# Fitting a minibinder to a PIN domain nuclease

How can a small protein cover a surface where oily side chains lie among amides and charges? Burying hydrocarbon is favorable, but a polar group stripped of water needs a new partner. This mostly helical site on a PIN domain nuclease from Bacillaceae poses that problem for an 86-residue minibinder.

Target sequence: MNNRMIVDANVLLRIATGQPEEMASIAFQLFVSIQNKEIDKKLIVPTMVVAECCWVLKGVYQFDRFKVKDGLIKIFSLPFIELEESIVIEALENFANHNVDFIDAYLALKSVDTPLITWNAKHFKRLGCEFYSPAEILNIHG

Starting binder: SDDDDTEDELVEMGEGFKALMSAVIAVPGEDGAVKLLQGLKEPTLRRMYRAMLRIKARARGTVADPQQAAQATRAEMIEDIVAMAN

The predicted pose of the binder on its target:
Amino acid sequence: MNNRMIVDANVLLRIATGQPEEMASIAFQLFVSIQNKEIDKKLIVPTMVVAECCWVLKGVYQFDRFKVKDGLIKIFSLPFIELEESIVIEALENFANHNVDFIDAYLALKSVDTPLITWNAKHFKRLGCEFYSPAEILNIHG
Amino acid sequence: SDDDDTEDELVEMGEGFKALMSAVIAVPGEDGAVKLLQGLKEPTLRRMYRAMLRIKARARGTVADPQQAAQATRAEMIEDIVAMAN
Repeated sequence: MNNRMIVDANVLLRIATGQPEEMASIAFQLFVSIQNKEIDKKLIVPTMVVAECCWVLKGVYQFDRFKVKDGLIKIFSLPFIELEESIVIEALENFANHNVDFIDAYLALKSVDTPLITWNAKHFKRLGCEFYSPAEILNIHG
Repeated sequence: SDDDDTEDELVEMGEGFKALMSAVIAVPGEDGAVKLLQGLKEPTLRRMYRAMLRIKARARGTVADPQQAAQATRAEMIEDIVAMAN
């Protein structure tokens, strides 16, 4: 019941990268202890934390997008991990498959009933969602 | 202890450990995974190994040998855990 804790990106990144070794060892021991039921905790991953993980793994660590997607999905499939929003898994798949930022993939999924306003037509065309530029909304081109 | 674990607990534990090791191998690689496993206390490592042997045997339709988990050296356990997670 109060065994829930929010996990920060910097903890998840230690698992995902194995670096730096000392912090990664501590994070791994924690995950093993939770999995081994020595520590009764459920770890909550906010959607914003997933976005940070994607940005850091791709932008700072230079991992290819499929490696980022596969690694994060494996971490988030652990039985003691709970995603704030289940759509994050599909957003990760779309991030990799369509070569767009995670945020773009996430927004596209949120837009099923609510169109987007964006200047980034390139990415949102790949995602196949309904979007309009600010100019289109203003009808100034007509 | 090892004797206190039920079959259902071992299966759940083994699947979770396999998932965790798969995540660790995917990015840090096998060498990174070995280093992380070296940091575990031996009873914890052995419990992990026993659970993973159980799910390997289940996937093959066989029965895990309880003496394999009890008698393996640290080096053998680490090597086998990494192999089973690939």

Nothing here is measured: every structure and every effect on binding is a computed prediction. Each design is compared with the parent sequence, meaning the best binder up to that point.

## 1. L20->S

Binder L20, in helix 1, lies against target F28, F31, V32 and L78. If we make L20->S, do we lose affinity?

Yes, predicted affinity falls, and L20 stays. The model cannot place this design reliably. Serine is probably too small and polar to cover that hydrophobic patch.

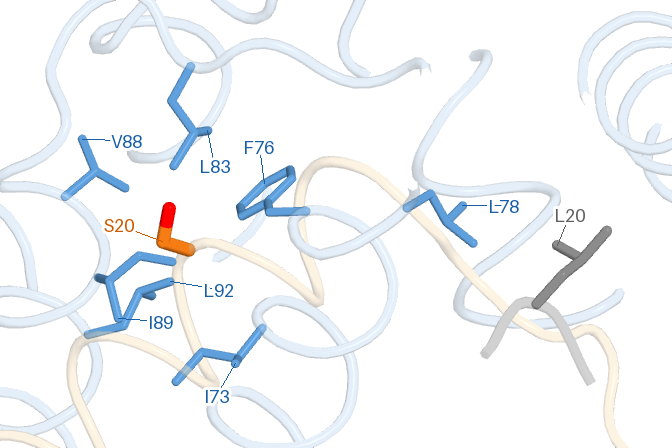
L20->S overlaid on the parent's pose near target I73, F76 and L78, with the old side chain gray, the new one orange and target residues blue. Dashes in these pictures mark polar contacts in a single prediction; the discussion ignores those that don't recur across predictions.

## 2. G39->D

Binder G39, in helix 2, only grazes target Q29. Assuming the G39->D design were built, would it bind better than the parent sequence?

Probably not; they are predicted to be about even, so G39 stays. The aspartate hydrogen-bonds to target S25, which may only repay the cost of taking water away from a carboxylate.

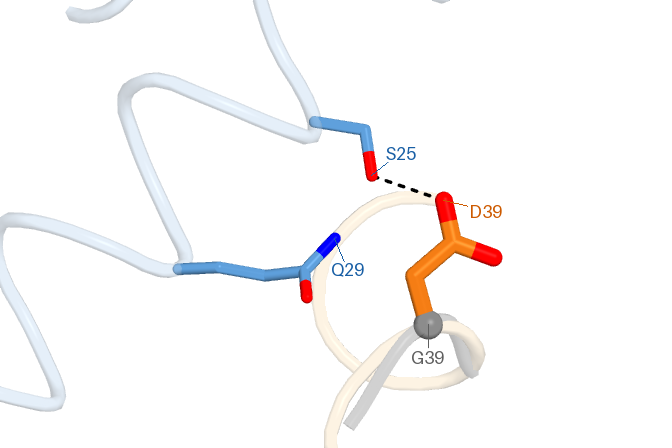
G39->D with target S25 and Q29.

## 3. K35->H

Binder K35, in helix 2, forms a salt bridge with target E21. Does K35->H leave binding unchanged?

Yes, computed binding is essentially unchanged, and K35 is retained. Histidine rests against target E21 without the salt bridge, suggesting that the charge pair adds little.

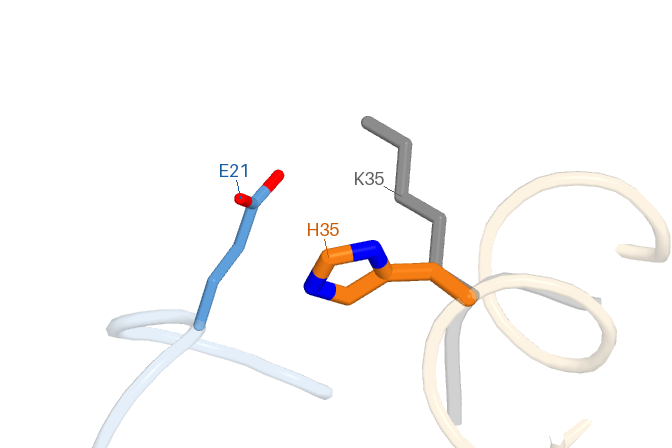
K35->H beside target E21.

## 4. A23->K

Binder A23, in helix 1, sits against target K74 and I75. Is the binder weaker or stronger with A23->K?

Weaker, by prediction, so alanine remains. No dependable pose emerges, but a lysine would plausibly crowd this spot and bring a like charge close to target K74.

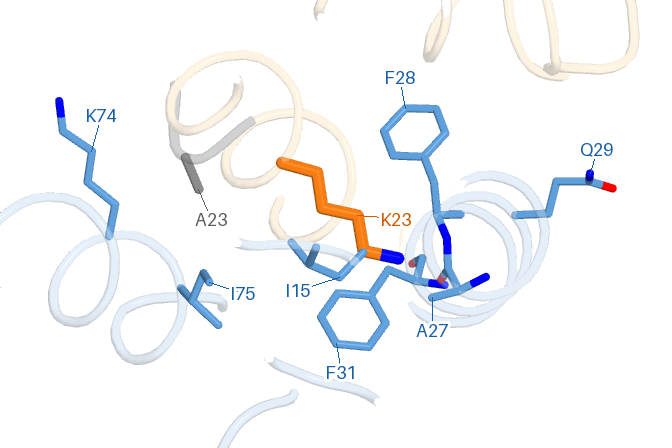
A23->K overlaid on the parent's pose, with target residues including F28, K74 and I75.

## 5. L40->F

From a loop, binder L40 contacts target F28, Q29 and V32. Does L40->F help or hurt?

It hurts predicted binding and is dropped. The design's placement is uncertain, so contacts cannot settle why. Both residues are hydrophobic, which points to the ring's size or shape.

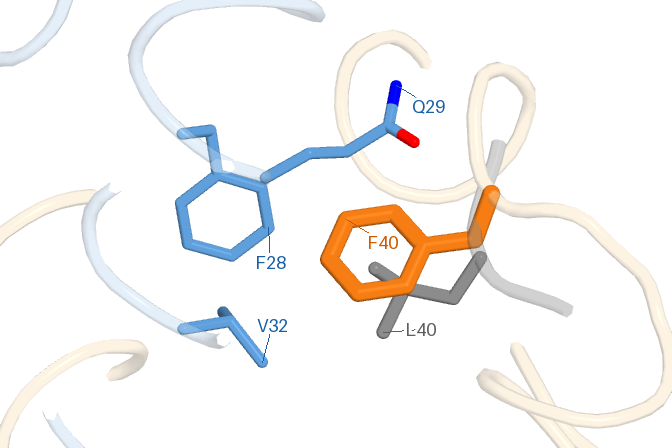
L40->F with target F28, Q29 and V32.

## 6. E12->D

Binder E12, in helix 1, makes only glancing contact with target Q35 and K37. Does E12->D cost affinity?

No, modelled affinity holds about level, and the parent sequence stands. Aspartate just brushes target Q35. Shortening a peripheral side chain while keeping its charge probably disturbs little.

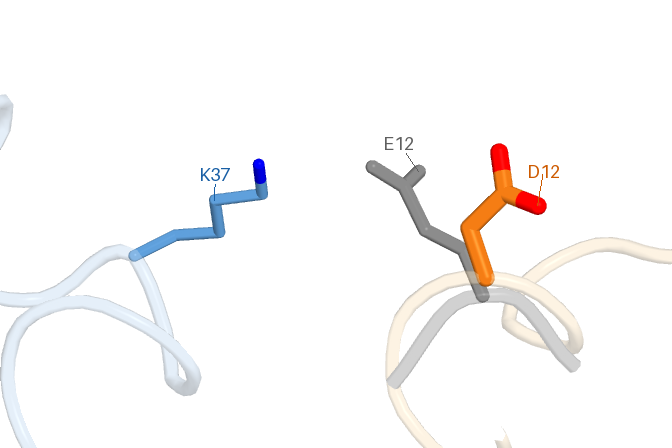
E12->D near target K37.

## 7. L37->Y

Binder L37, in helix 2, leans on target F28. If built, would the L37->Y design outdo the parent sequence?

Probably not; it is expected to bind less well, and L37 stays. The model finds no convincing arrangement for the pair. Tyrosine's ring and hydroxyl may be hard to accommodate where leucine fits.

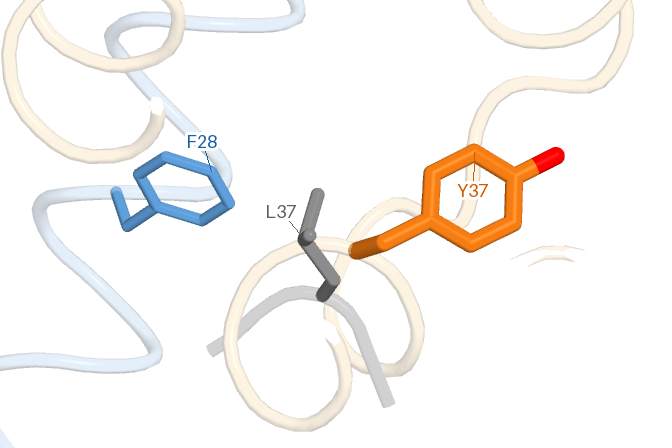
L37->Y overlaid on the parent's pose beside target F28.

## 8. R47->N

Binder R47, in helix 3, touches target N36 and hydrogen-bonds to it. Is binding the same after R47->N?

Yes, about the same in the model, so R47 remains. Asparagine preserves both interactions, which suggests that arginine's length and charge are dispensable in this parent sequence.

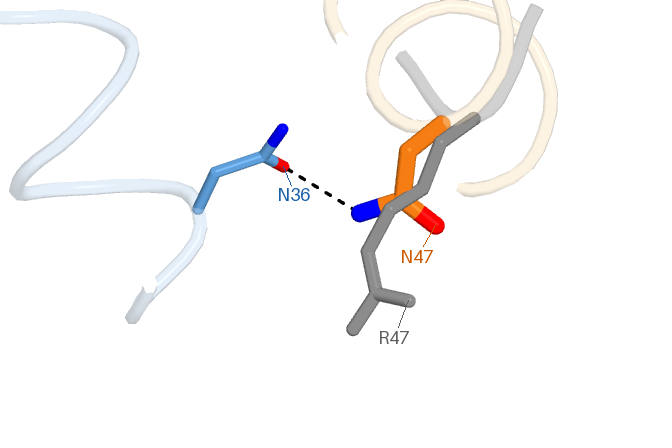
R47->N with target N36.

## 9. F17->H

Binder F17, in helix 1, rests on target V32, Q35 and N36. Does F17->H give a weaker or a stronger binder?

A far stronger one, by prediction, and it becomes the parent sequence. Histidine still covers target V32 and Q35, and now hydrogen-bonds to N36. Elsewhere, binder T44 gains contact with target V32 and a backbone hydrogen bond to N36, while binder R47 reaches target E38. A ring with polar nitrogens likely suits this amide-rich spot because it can both pack and hydrogen-bond.

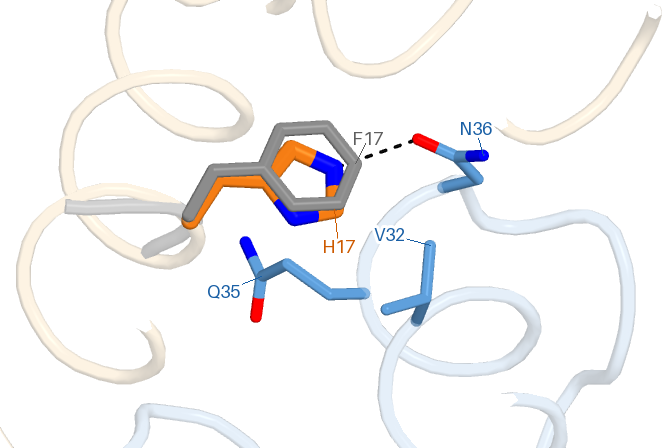
F17->H with target V32, Q35 and N36.

## 10. L40->I

Binder L40 still lies against target F28, Q29 and V32. Does L40->I help or hurt?

It hurts predicted binding badly, so leucine is kept. There is no trustworthy pose to inspect. Isoleucine matches leucine in size but branches nearer the backbone. Since phenylalanine also loses, this loop position seems to depend on leucine's particular shape.

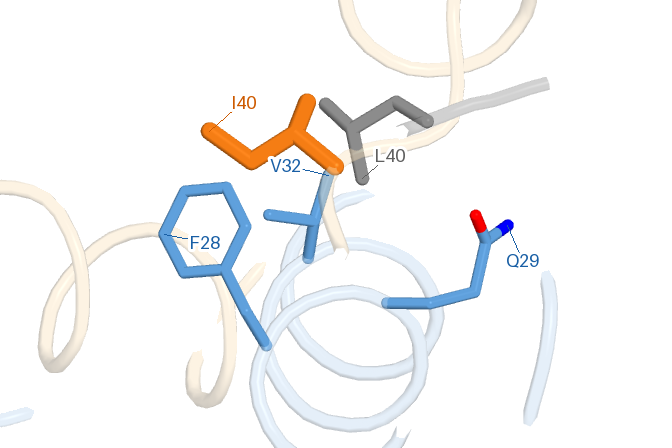
L40->I overlaid on the parent's pose with target F28, Q29 and V32.

## 11. H17->T

Binder H17 contacts target V32 and Q35 and hydrogen-bonds to N36. If we make H17->T, do we lose affinity?

Yes, computed affinity falls steeply, and H17 stays. Threonine scarcely reaches target Q35 and N36. Polarity alone appears insufficient: phenylalanine has reach and threonine has a polar group, but histidine offers both.

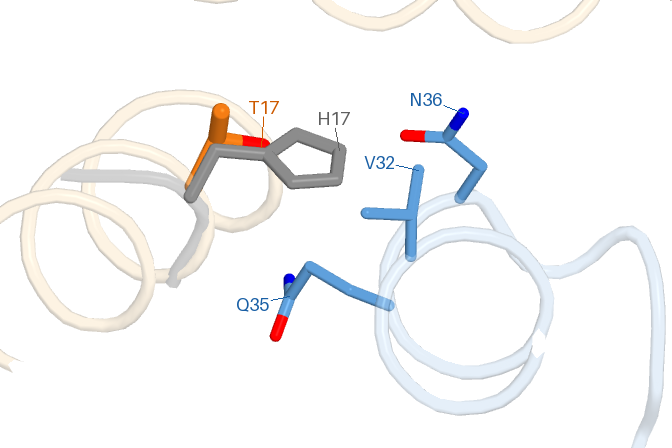
H17->T with target V32, Q35 and N36.

## 12. A26->I

Binder A26, in helix 1, only skims target K67 and K74. Assuming the A26->I design were built, would it beat the parent sequence?

Most likely, yes; predicted binding improves, and the mutation is carried forward. Isoleucine presses against target K67 and D70, and binder K41 picks up target Q29. The larger side chain probably fills a gap. Even charged residues offer hydrocarbon to pack against, especially lysine with its long stem.

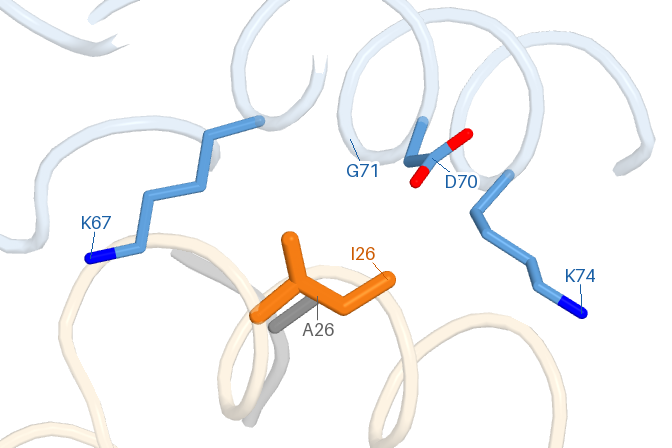
A26->I with target K67, D70, G71 and K74.

## 13. V27->F

Binder V27, in helix 1, touches target A16 and F63. Does V27->F leave binding unchanged?

No, modelled binding goes up, and F27 joins the parent sequence. The ring keeps those partners and adds target L57, K67, V68 and G71, apparently filling a largely hydrophobic pocket that valine leaves partly empty. Binder A23 also meets target G71, and binder E12 gains target P79 and a backbone hydrogen bond to Q35. In exchange, binder P28 leaves target A16 and G18, and binder K41 leaves target Q29.

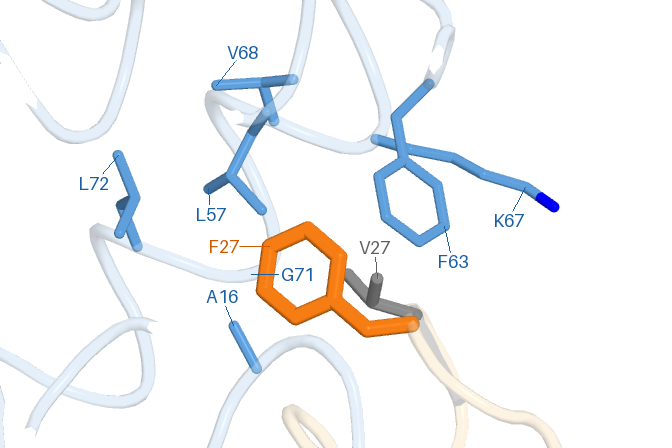
V27->F among target A16, L57, F63, K67, V68 and G71.

## 14. T44->Y

Binder T44, in helix 3, hydrogen-bonds to target Q29 and E38, contacts V32 and E38, and has a backbone hydrogen bond to N36. Is binding weaker or stronger with T44->Y?

Far weaker, the model predicts, so T44 stays. Tyrosine keeps the backbone bond and touches target Q29 and E38, but loses the hydrogen bonds to them and the V32 contact. Although binder R47 gains a salt bridge to target E38, binder A23 and V24 part from target G71 and F28, respectively. The bulky ring may both spoil the polar pairing and shift the binder.

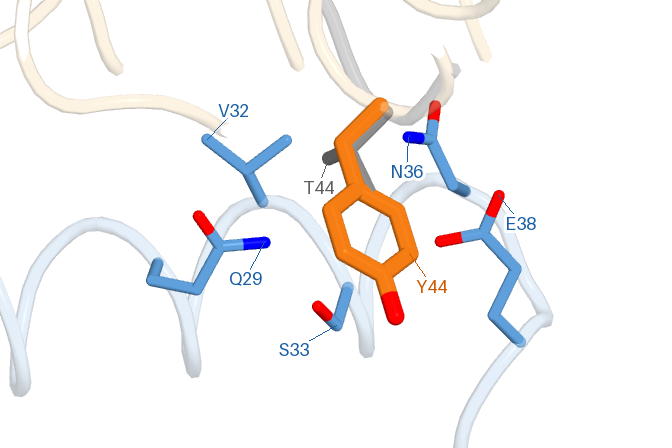
T44->Y with target Q29, V32, N36 and E38.

## 15. F27->A

Binder F27 nestles among target A16, L57, F63, K67, V68 and G71. Does F27->A help or hurt?

It hurts computed binding, and F27 is retained. Alanine reaches only target F63. Binder L20 gains target V32, while binder A23 loses target G71. As with valine, the smaller side chain probably leaves the pocket underfilled.

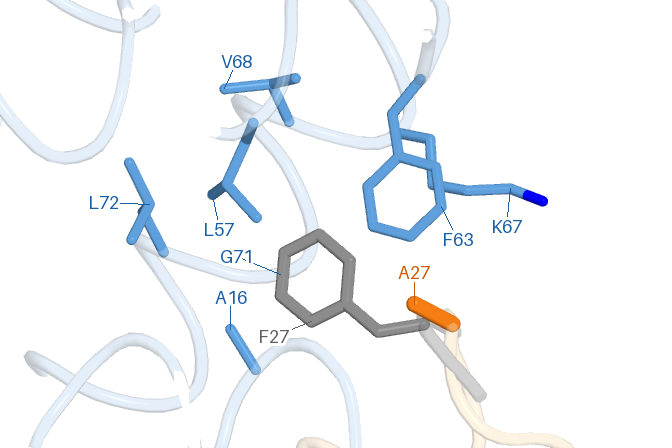
F27->A among target A16, L57, F63, K67, V68 and G71.

## 16. P28->Q

Binder P28, in helix 1, now rests only on target T17. If we make P28->Q, do we lose affinity?

No, we gain predicted affinity, and the mutation enters the parent sequence. Glutamine lies against target A16 and T17 and hydrogen-bonds to the backbone of target I15 and A16. Those bonds likely outweigh the contacts that binder E12, V24 and F27 lose with target P79, F28 and K67, respectively.

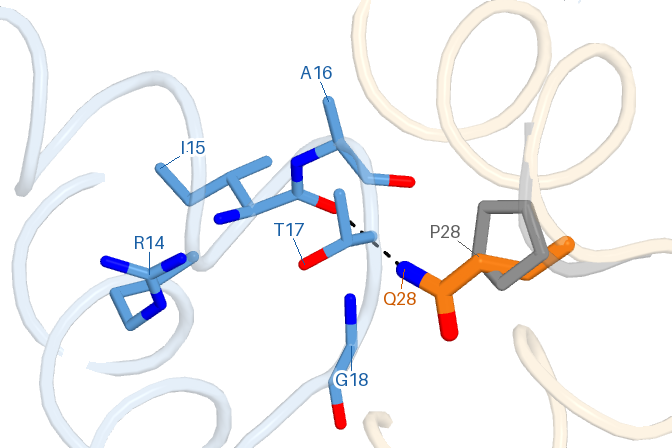
P28->Q with target I15, A16 and T17.

## 17. T44->Q

Binder T44 now touches and hydrogen-bonds to target E38, and keeps its backbone bond to target N36. If built, would the T44->Q design bind better than the parent sequence?

Probably not; they are expected to be about even, so T44 remains. Glutamine keeps both bonds, contacts target V32, and adds hydrogen bonds to target S33 and the Q29 backbone. Binder E12 regains target P79 and binder G39 makes a backbone bond to target Q29, but binder I26 and R47 lose target K74 and E38, respectively. These gains and losses may cancel. Unlike tyrosine, a flexible amide seems able to preserve the polar pairing.

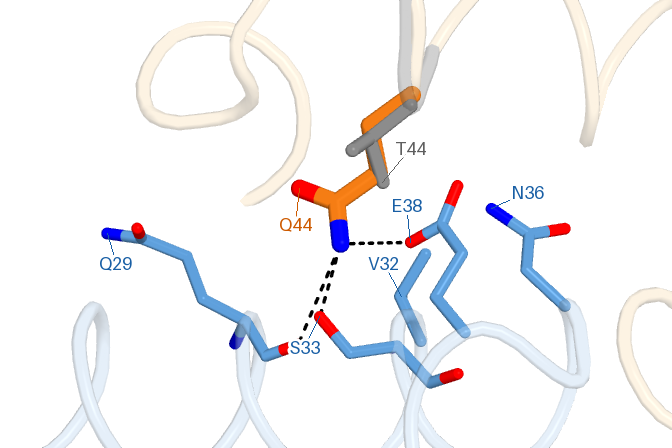
T44->Q with target Q29, V32, S33, N36 and E38.

## What this target wants from a binder

The best design carries F17->H/A26->I/V27->F/P28->Q. It is predicted to bind far better than the start, and its interface is modelled with confidence.

Final sequence: SDDDDTEDELVEMGEGHKALMSAVIIFQGEDGAVKLLQGLKEPTLRRMYRAMLRIKARARGTVADPQQAAQATRAEMIEDIVAMAN

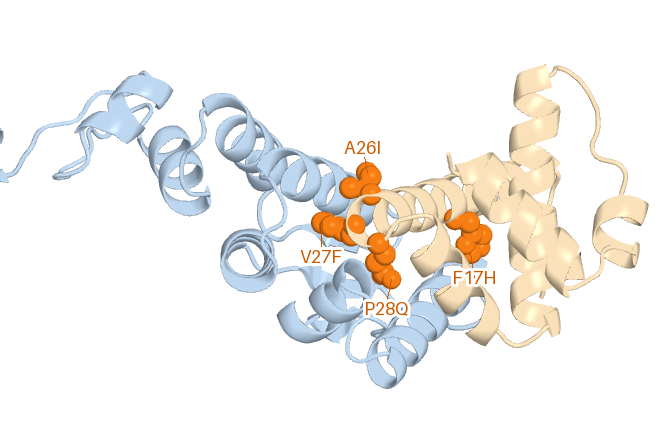
The final complex, with the target pale blue, the binder pale orange and side chains that differ from the start as orange spheres.

The predictions favor a hydrophobic center, with binder L20, M21, L36, L37 and L40 gathered around target F28. Leucine beats every replacement tried at 20, 37 and 40. Along binder helix 1, they favor a small residue at 23, a larger aliphatic one at 26, and an aromatic ring at 27 for the pocket lined by target L57, F63 and V68.

Around that center, they favor polar side chains that reach a partner: histidine at binder position 17 for target N36, which gives the largest predicted gain, and glutamine at 28 for the target backbone at I15 and A16. Threonine and glutamine serve about equally at 44, facing target E38. Binder positions 12, 35, 39 and 47 each tolerate the one mutation tried, and an added hydrogen bond does not always improve predicted binding.

In the binder, the predictions argue against small side chains at 17, 20 and 27, lysine at 23, aromatic bulk at 37, 40 and 44, and treating isoleucine as a stand-in for leucine at 40.